Side-chain swaps in an antibody against Gloeobacter Gsl0182

The target is Gsl0182, a protein from the cyanobacterium Gloeobacter. The sequence used here, which may be one domain of it, is: MQRIDVEFYGQEGHPMLAAQTQPKLFVTECGVVLFTYLGLTKFKDDLYDAWQTAVELMDGQTVHGTVVRPPGVLPDLECADDLAQQLWEEDRAA

The site is a largely hydrophobic patch of strands and loops, with acidic residues at its margins and a helical region alongside. The binder is an antibody Fv, numbered sequentially along each chain, and it starts as: VH: EVQLVESGGVLVKPGGSLKLSCAASGFTFSKYIMSWVRQTPEKRLEWVATISSKGDRIYYTDDVKGRFTVSRDNARNNLFLQMSHLRSEDTGIYYCSRIDREEPKFFWGRGTTLTVSS VL: DIQMTQSPTSLSVSVGETVTITCRISENTINAVAWYQQKEGKSPQLLVYAANNLEDGVPSRFSGSGSGTQYSLKINSLQSEDFGNYYCQHYRAKRSTFGGGTKVEIK

Backbone model:
């Protein structure tokens, strides 16, 4: 999973089912993670599904970002765990 | 079927000690974050403590720090709340709660009643 | 700390009316809000999780909405079995905060 800055191109997306594009909320041991679908985007010359991320860390801070995944690959608990753990470790190291 | 069954609530005098238990069944207990929530006689719900799935991270509400200790026995599917220096404001129904991590939901036990009174 | 203000504190309504209960949170949250119904002598029962997802088995007359600092529970066409106390909850991995509750009485 890659954290990136993306340029969103409006309503152009690949054909995902509506249920697959709903916001997804996870509770992880390092924070609460929300994924919001942004659509299909180009990153490093390949197409990806872009997801806006919001992570509410254990200290109450919310970190916003964007991640890409292969087309049709939905965020899951492992994805949420990895993101929240990474951000928590970065917060502690600062 | 998922079940959480709390026990150990009784009448205790102020300053006393008590250990509450929560027996879990119907799910893999060691995979879940657990918490204690109490309900006051005025029907307010108050978070008490949270313990991570492995038991290595534990958090308490401020007014119970130093008096309450939460622990878990993942081999026996039990959650515990050891309480000391009990006060009248600790009176209430104590629930254990399981936190689901996907489609996050809280499952509540039936509760056990603690009364702290002279 | 997060402060939660739940309103109204009580309602006295007739069967068939539509009611809305509101929970305001002192900081923005990412929809980590749940709603519960509690009947006399019972534990709280989940109605809505993640702001707007209806729990299985809960009648479709219940719905949740909101974002940021304000969240609502709506009961369309209230039934006699809907009386009781209602609570909102904001949750994090670490802790939860609860609204003060709303007592719904049926006329």
């Amino acid at each position: 999973m890659q954290r990136i800055d993306v340029e969103f191109y409006g309503q152009e997306g690949h054909p995902m089912l509506a249920a697959q594009t709903q916001p997804k909320l996870f509770v992880t041991e390092c924070g609460v993670v929300l994924f919001t679908y942004l659509g299909l985007t180009k990153f490093k010359d390949d197409l990806y599904d872009a997801w806006q991320t919001a992570v509410e860390l254990m200290d109450g801070q919310t970190v916003h970002g964007t991640v890409v995944r292969p087309p049709g690959v939905l965020p899951d608990l492992e994805c949420a765990d990895d993101l929240a753990q990474q951000l928590w470790e970065e917060d502690r190291a600062a | 079927e998922v079940q959480l069954v709390e026990s150990g609530g009784v009448l205790v005098k102020p300053g006393g000690s008590l250990k509450l238990s929560c027996a879990a069944s119907g799910f893999t207990f060691s995979k879940y974050i657990m918490s204690w929530v109490r309900q006051t006689p005025e029907k307010r719900l108050e978070w008490v403590a949270t313990i991570s799935s492995k038991g290595d991270r534990i958090y308490y509400t401020d007014d119970v720090k130093g008096r309450f200790t939460v622990s878990r026995d993942n081999a026996r599917n039990n959650l515990f709340l050891q309480m000391s220096h009990l006060r009248s404001e600790d009176t209430g129904i104590y629930y254990c709660s399981r936190i689901d991590r996907e489609e996050p939901k809280f499952f509540w036990g039936r509760g056990t009643t603690l009364t702290v009174s002279s | 700390d997060i402060q939660m203000t739940q309103s109204p504190t009580s309602l006295s309504v007739s069967v068939g009316e539509t009611v809305t209960i509101t929970c305001r949170i002192s900081e923005n949250t990412i929809n980590a809000v749940a709603w519960y119904q509690q009947k006399e002598g019972k534990s709280p029962q989940l109605l809505v999780y993640a702001a707007n997802n209806l729990e299985d088995g809960v009648p479709s007359r219940f719905s949740g909405s909101g974002s940021g600092t304000q969240y609502s529970l709506k009961i369309n066409s209230l039934q006699s079995e809907d009386f009781g106390n209602y609570y909102c909850q904001h949750y994090r991995a670490k802790r939860s905060t609860f609204g003060g509750g709303t007592k719904v009485e049926i006329k």

At the outset, heavy CDR3 lies against target L25 to V27, heavy CDR2 faces target E29, and the light chain covers target V32 and E56. All structures and effects on binding are computer predictions, not measurements. Each mutant is built on and compared with the current lead, initially the starting design.

Q: Light N31, in CDR1, only grazes target L25. What does N to G at position 31 do?

A: The swap is expected to help, and this mutant becomes the current lead. Glycine makes equally little contact, although light K94 now rests against target M58. The local contacts do not explain the gain; the loop may benefit from glycine's small size or backbone freedom.

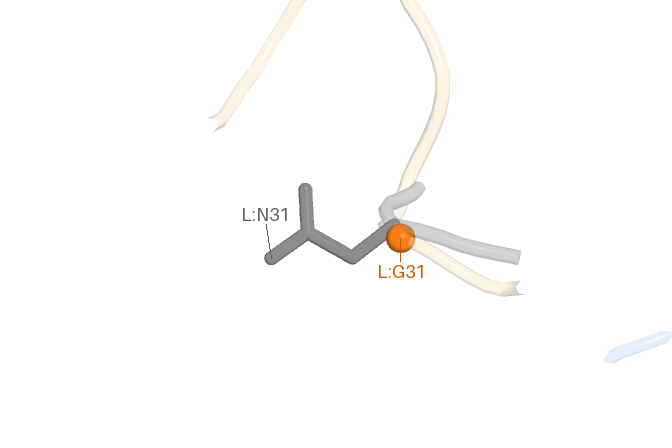
Light N to G at position 31, with the old side chain gray and the new orange; target residues, blue in other close-ups, are too distant to be drawn. Dashes in these pictures mark polar contacts in a single prediction; the description keeps to bonds found in a majority of the models.

Q: Light A93, in CDR3, sits against target M58. How does A to E at position 93 fare?

A: It is expected to hurt and is dropped. The glutamate only skims target V27, T28, E29 and M58, and light K94 loses its contact with that methionine. A longer, negatively charged side chain probably fits poorly so near target E29.

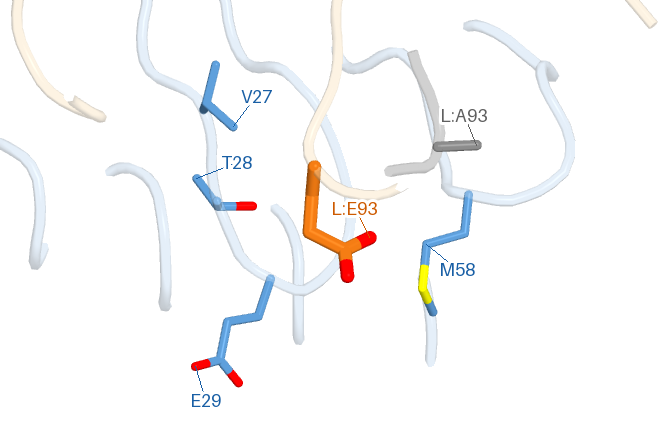
Light A to E at position 93 near target V27, T28, E29 and M58, with the old binder laid onto the new pose.

Q: Heavy P104, in CDR3, nestles against target L25 and V27. What about P to I at position 104?

A: This is expected to hurt badly, so proline stays. The mutant has no reliable modelled pose from which to read contacts. Isoleucine is also hydrophobic, which suggests that proline contributes through its compact ring or its restraint of the loop.

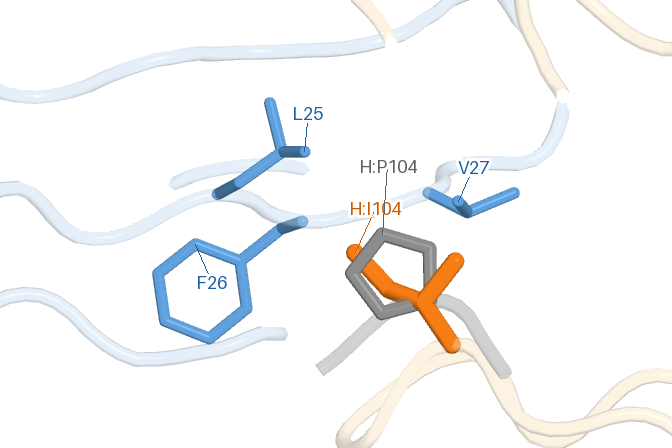
Heavy P to I at position 104, with target L25, F26 and V27.

Q: Heavy R57, in CDR2, touches target M58 in the current lead. What comes of R to K at position 57?

A: The swap is expected to make little difference, and arginine is retained. Lysine keeps the positive charge but finds no lasting partner on the target, so the contact with M58 seems to be worth little in this setting.

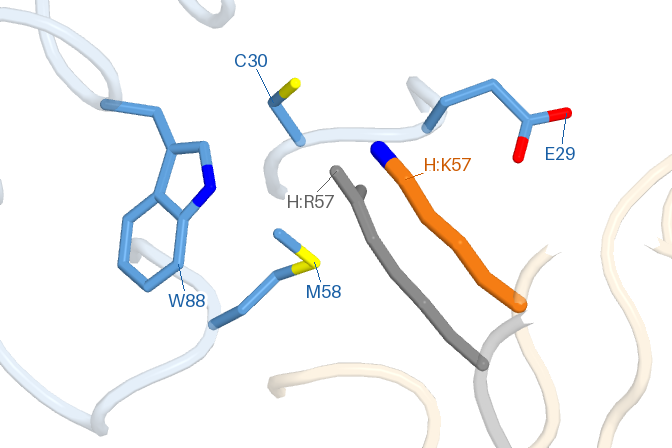
Heavy R to K at position 57, with target E29, C30, M58 and W88.

Q: Light Y91, in CDR3, lies against target V27 and V32. What happens with Y to M at position 91?

A: Methionine is expected to hurt, and the current lead stands. It hardly reaches target V27. Light I30 trades target L25 and V33 for V55, heavy E102 leaves target F26, and heavy Y59 meets target M58. The rigid tyrosine ring may support the surrounding packing in a way that a flexible chain cannot.

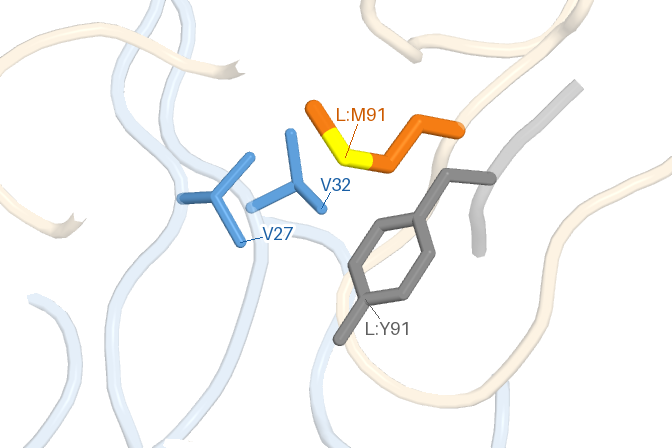
Light Y to M at position 91, with target V27 and V32.

Q: Light K94, in CDR3, touches target E29 and M58 and hydrogen-bonds to the E29 backbone. What is the effect of K to F at position 94?

A: It is expected to help, and phenylalanine is carried forward. The ring spreads over target V27, T28 and E29. Heavy R57 gains a salt bridge to target E29, while heavy I33 loses its packing there and heavy S53 a hydrogen bond. Light A32 also meets target V32. Broad aromatic packing and the new charge pair plausibly outweigh what is lost.

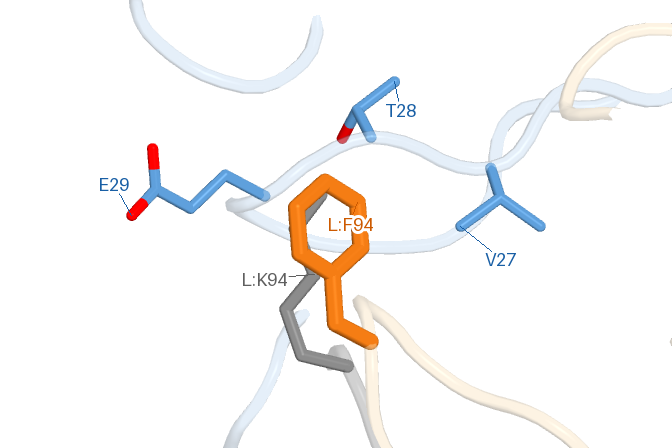
Light K to F at position 94 near target V27, T28 and E29, with the old binder laid onto the new pose.

Q: Heavy E102 contacts target F26 and L77, while light N28 just brushes target E56. What if heavy E to L at position 102 comes with light N to I at position 28?

A: Together they are expected to hurt, and neither is kept. The leucine holds target F26 but not L77, and the isoleucine stays marginal. Target E29 gives up its salt bridge with heavy R57 and returns to heavy I33 and S53. The added hydrophobic surface seems to find little to bury against, though neither swap can be blamed alone.

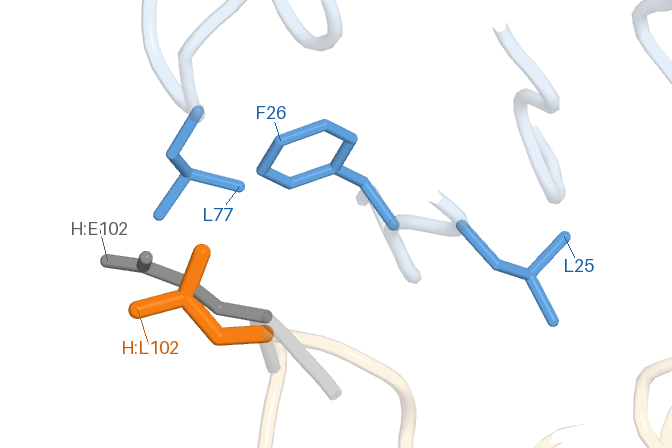
Heavy E to L at position 102, with target L25, F26 and L77.

Q: Heavy E102 still meets target F26 and L77, and light A93 meets target M58. How about heavy E to S at position 102 with light A to S at position 93?

A: This pair is expected to help, and both serines join the current lead. Heavy S102 touches only target F26. Light S93 keeps target M58 and adds a hydrogen bond to the E29 backbone. That bond may matter, as may removing a negative charge near an acidic site, but the two contributions cannot be separated.

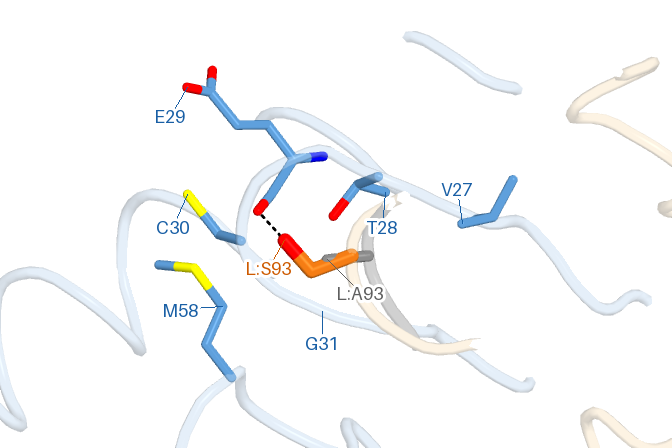
Light A to S at position 93, with target V27 through G31 and M58.

Q: With heavy P104 resting on target L25 and V27, what does P to Y at position 104 bring?

A: Tyrosine is expected to hurt severely and is set aside. It contacts target V27 but not L25, and target E29 loses its salt bridge to heavy R57 and a hydrogen bond to heavy Y59. As with isoleucine, the likely cost is the loop shape and close fit that proline provides.

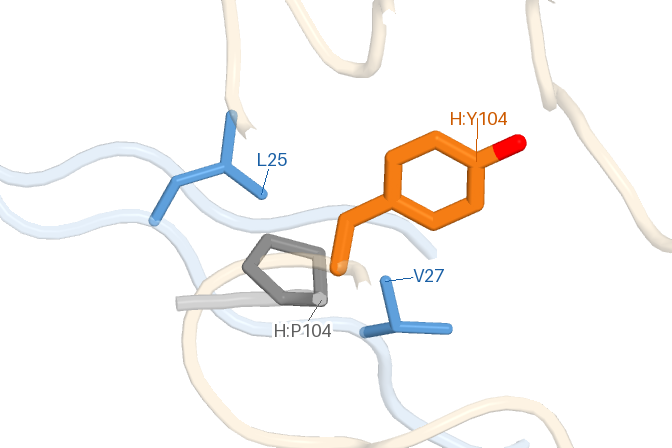
Heavy P to Y at position 104, with target L25 and V27.

Q: Heavy I99 now has no consistent target contact, while heavy P104 covers target L25 and V27. What follows from I to R at position 99 plus P to T at position 104?

A: The combination is expected to hurt greatly, leaving the current lead unchanged. No dependable pose emerges. Losing proline could be enough, given the other swaps there, but the arginine's share is unknown.

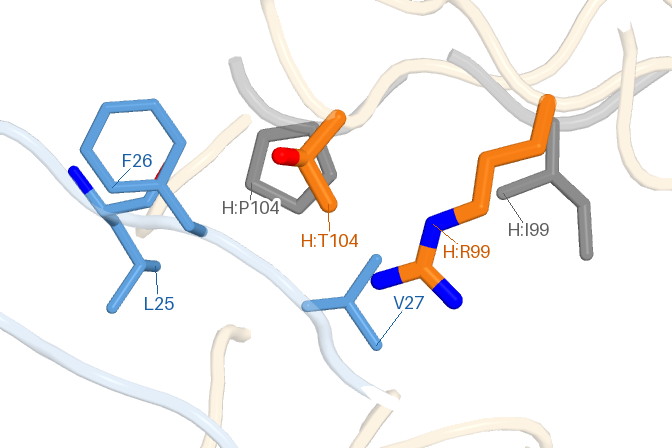
Heavy I to R at position 99 and P to T at position 104 near target L25, F26 and V27, with the mutant laid onto the earlier design's pose.

Q: Light G31 has only a glancing contact with target L25. How does G to F at position 31 turn out?

A: It is expected to hurt a great deal, so glycine remains. The ring does reach target L25 and L34, and light T29 hydrogen-bonds to target E56. However, target E29 loses the heavy R57 salt bridge and heavy Y59 hydrogen bond, and ends up near the like charge of heavy D56. Bulk here may shift the whole binder, buying local contact at a distant cost.

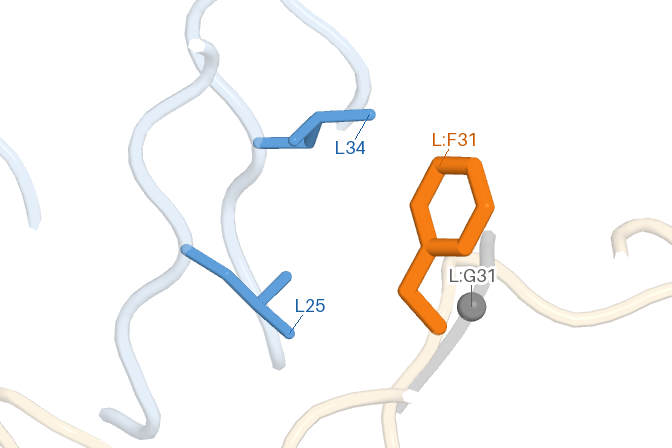
Light G to F at position 31, with target L25 and L34.

Q: Heavy R101, in CDR3, hydrogen-bonds to the target V27 backbone through both its backbone and side chain, touches V27 and L77, and forms a salt bridge with D81. What of R to M at position 101?

A: This swap is expected to hurt sharply and is discarded. Methionine preserves the packing and the bond between backbones, but neither polar side-chain interaction. Heavy Y59 also leaves target E29, and light F94 leaves target V27. Arginine's charged tip appears to be an anchor that hydrophobic contact cannot replace.

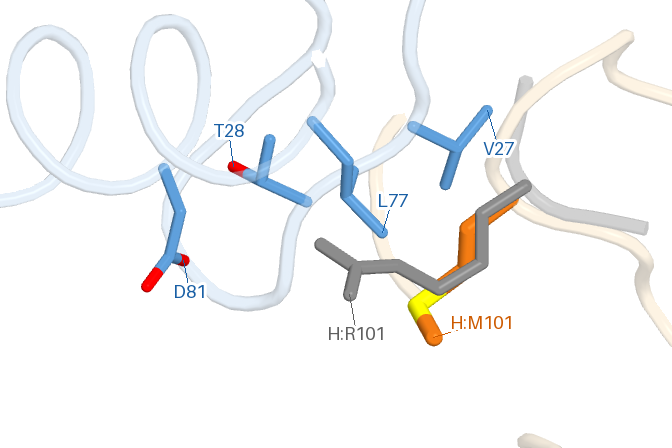
Heavy R to M at position 101, with target V27, T28, L77 and D81.

Q: Light F94 spans target V27, T28 and E29. What does F to L at position 94 do?

A: Leucine is expected to hurt, and phenylalanine stays. Of those three target residues, leucine reaches only E29, which parts from heavy Y59 and sits close to the negative heavy D56. The light chain picks up target G31 and G60, but these contacts apparently do not make up for the broad, flat ring.

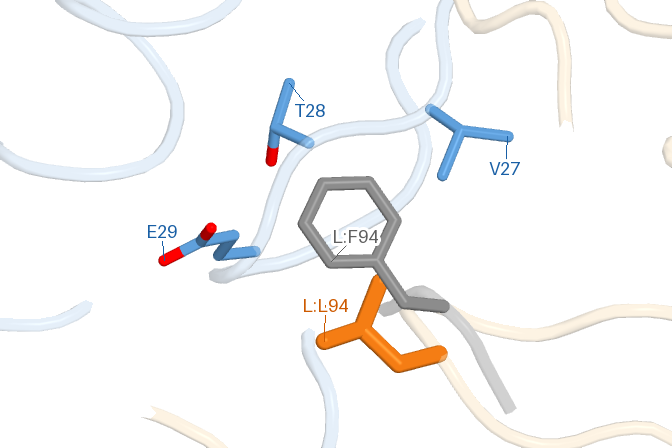
Light F to L at position 94, with target V27, T28 and E29.

Q: Light R92, in CDR3, runs along target V32, E56 and M58, with a salt bridge to E56. How does R to K at position 92 compare?

A: Although the charge is conserved, the swap is expected to hurt and is not adopted. Lysine touches target E56 and G60 and hydrogen-bonds to the G60 backbone, but the salt bridge and the V32 and M58 contacts disappear. Heavy R57 loses its bridge to target E29 too. Arginine's reach and flat tip probably let it pair and pack at once.

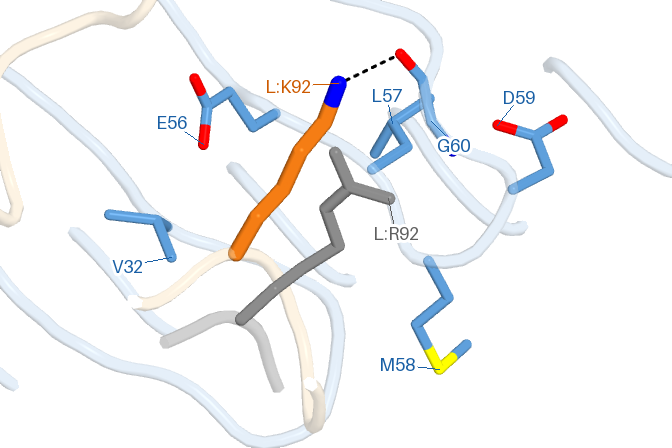
Light R to K at position 92, with target V32 and E56 through G60.

Q: Heavy Y59, in CDR2, leans on target E29 and hydrogen-bonds to it. What results from Y to F at position 59?

A: Removing the hydroxyl is expected to hurt, so tyrosine is kept. Phenylalanine makes no sustained contact, and target E29 exchanges its heavy R57 salt bridge for a backbone hydrogen bond and contacts with heavy I33 and S53. The hydroxyl likely helps hold the glutamate where the arginine can pair with it.

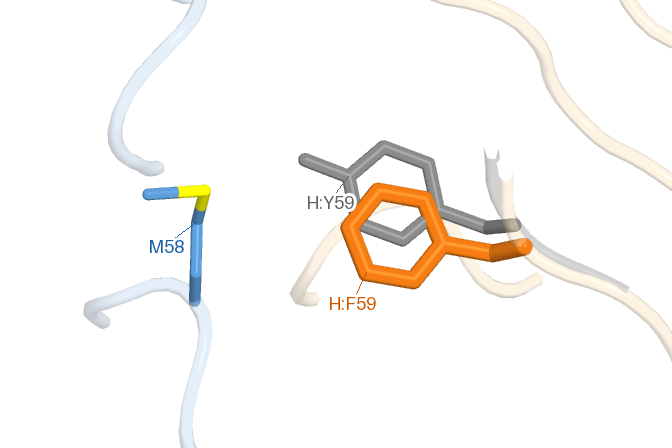
Heavy Y to F at position 59 near target M58, with the old binder laid onto the new pose.

Q: In the current lead, light Y91 only skirts target L25 and V32. What does Y to M at position 91 do in this setting?

A: Here it is expected to hurt heavily, and tyrosine stays. Methionine scarcely meets target V27, while target E29 loses the heavy R57 salt bridge and heavy Y59 hydrogen bond. Tyrosine's own faint contacts cannot explain so large a cost, which points to a role in bracing the binding loops.

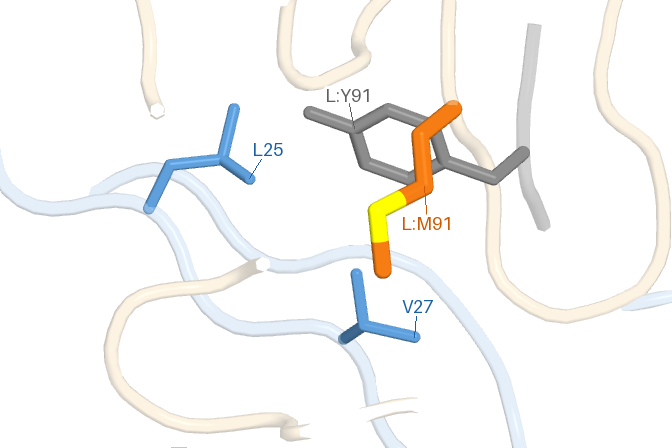
Light Y to M at position 91, with target L25 and V27.

The best design overall carries heavy E to S at position 102, together with light N to G at position 31, A to S at position 93 and K to F at position 94. It is predicted to bind far better than the starting design, with moderate confidence in the modelled interface. Its sequence is: VH: EVQLVESGGVLVKPGGSLKLSCAASGFTFSKYIMSWVRQTPEKRLEWVATISSKGDRIYYTDDVKGRFTVSRDNARNNLFLQMSHLRSEDTGIYYCSRIDRSEPKFFWGRGTTLTVSS VL: DIQMTQSPTSLSVSVGETVTITCRISENTIGAVAWYQQKEGKSPQLLVYAANNLEDGVPSRFSGSGSGTQYSLKINSLQSEDFGNYYCQHYRSFRSTFGGGTKVEIK

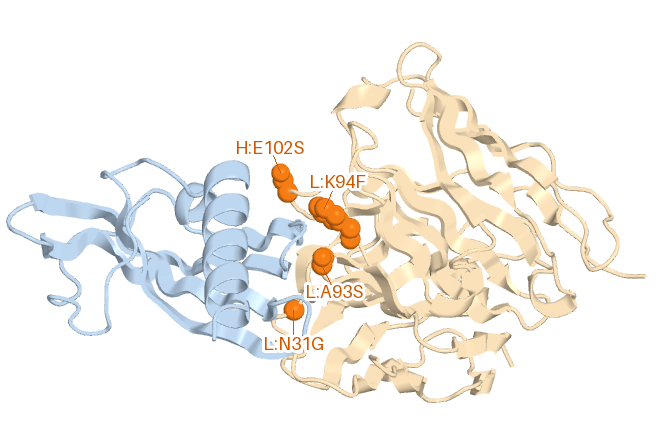
The whole final complex, with the target pale blue, the binder pale orange and side chains that differ from the start as orange spheres.

Against this target, the predictions favor close hydrophobic packing on the strands and specific polar partners for the surrounding acids. The packing comes from proline at heavy 104 on target L25 and V27, an aromatic ring at light 94 across target V27 to E29, and light I30, never varied, around target V32. Among the acids, target D81 pairs with arginine at heavy 101, E56 with arginine at light 92, and E29 with heavy R57 and the hydroxyl of heavy Y59. The predictions also favor glycine at light 31, serines at light 93 and heavy 102 as a pair, and tyrosine at light 91 even when it makes little contact.

They disfavor replacing the proline, adding bulk at light 31, placing an acid at light 93, and trading the rings at light 91 and 94 for aliphatic chains. Even conservative swaps, such as lysine at light 92 or phenylalanine at heavy 59, are expected to hurt where they give up a bond to one of the target's acidic side chains.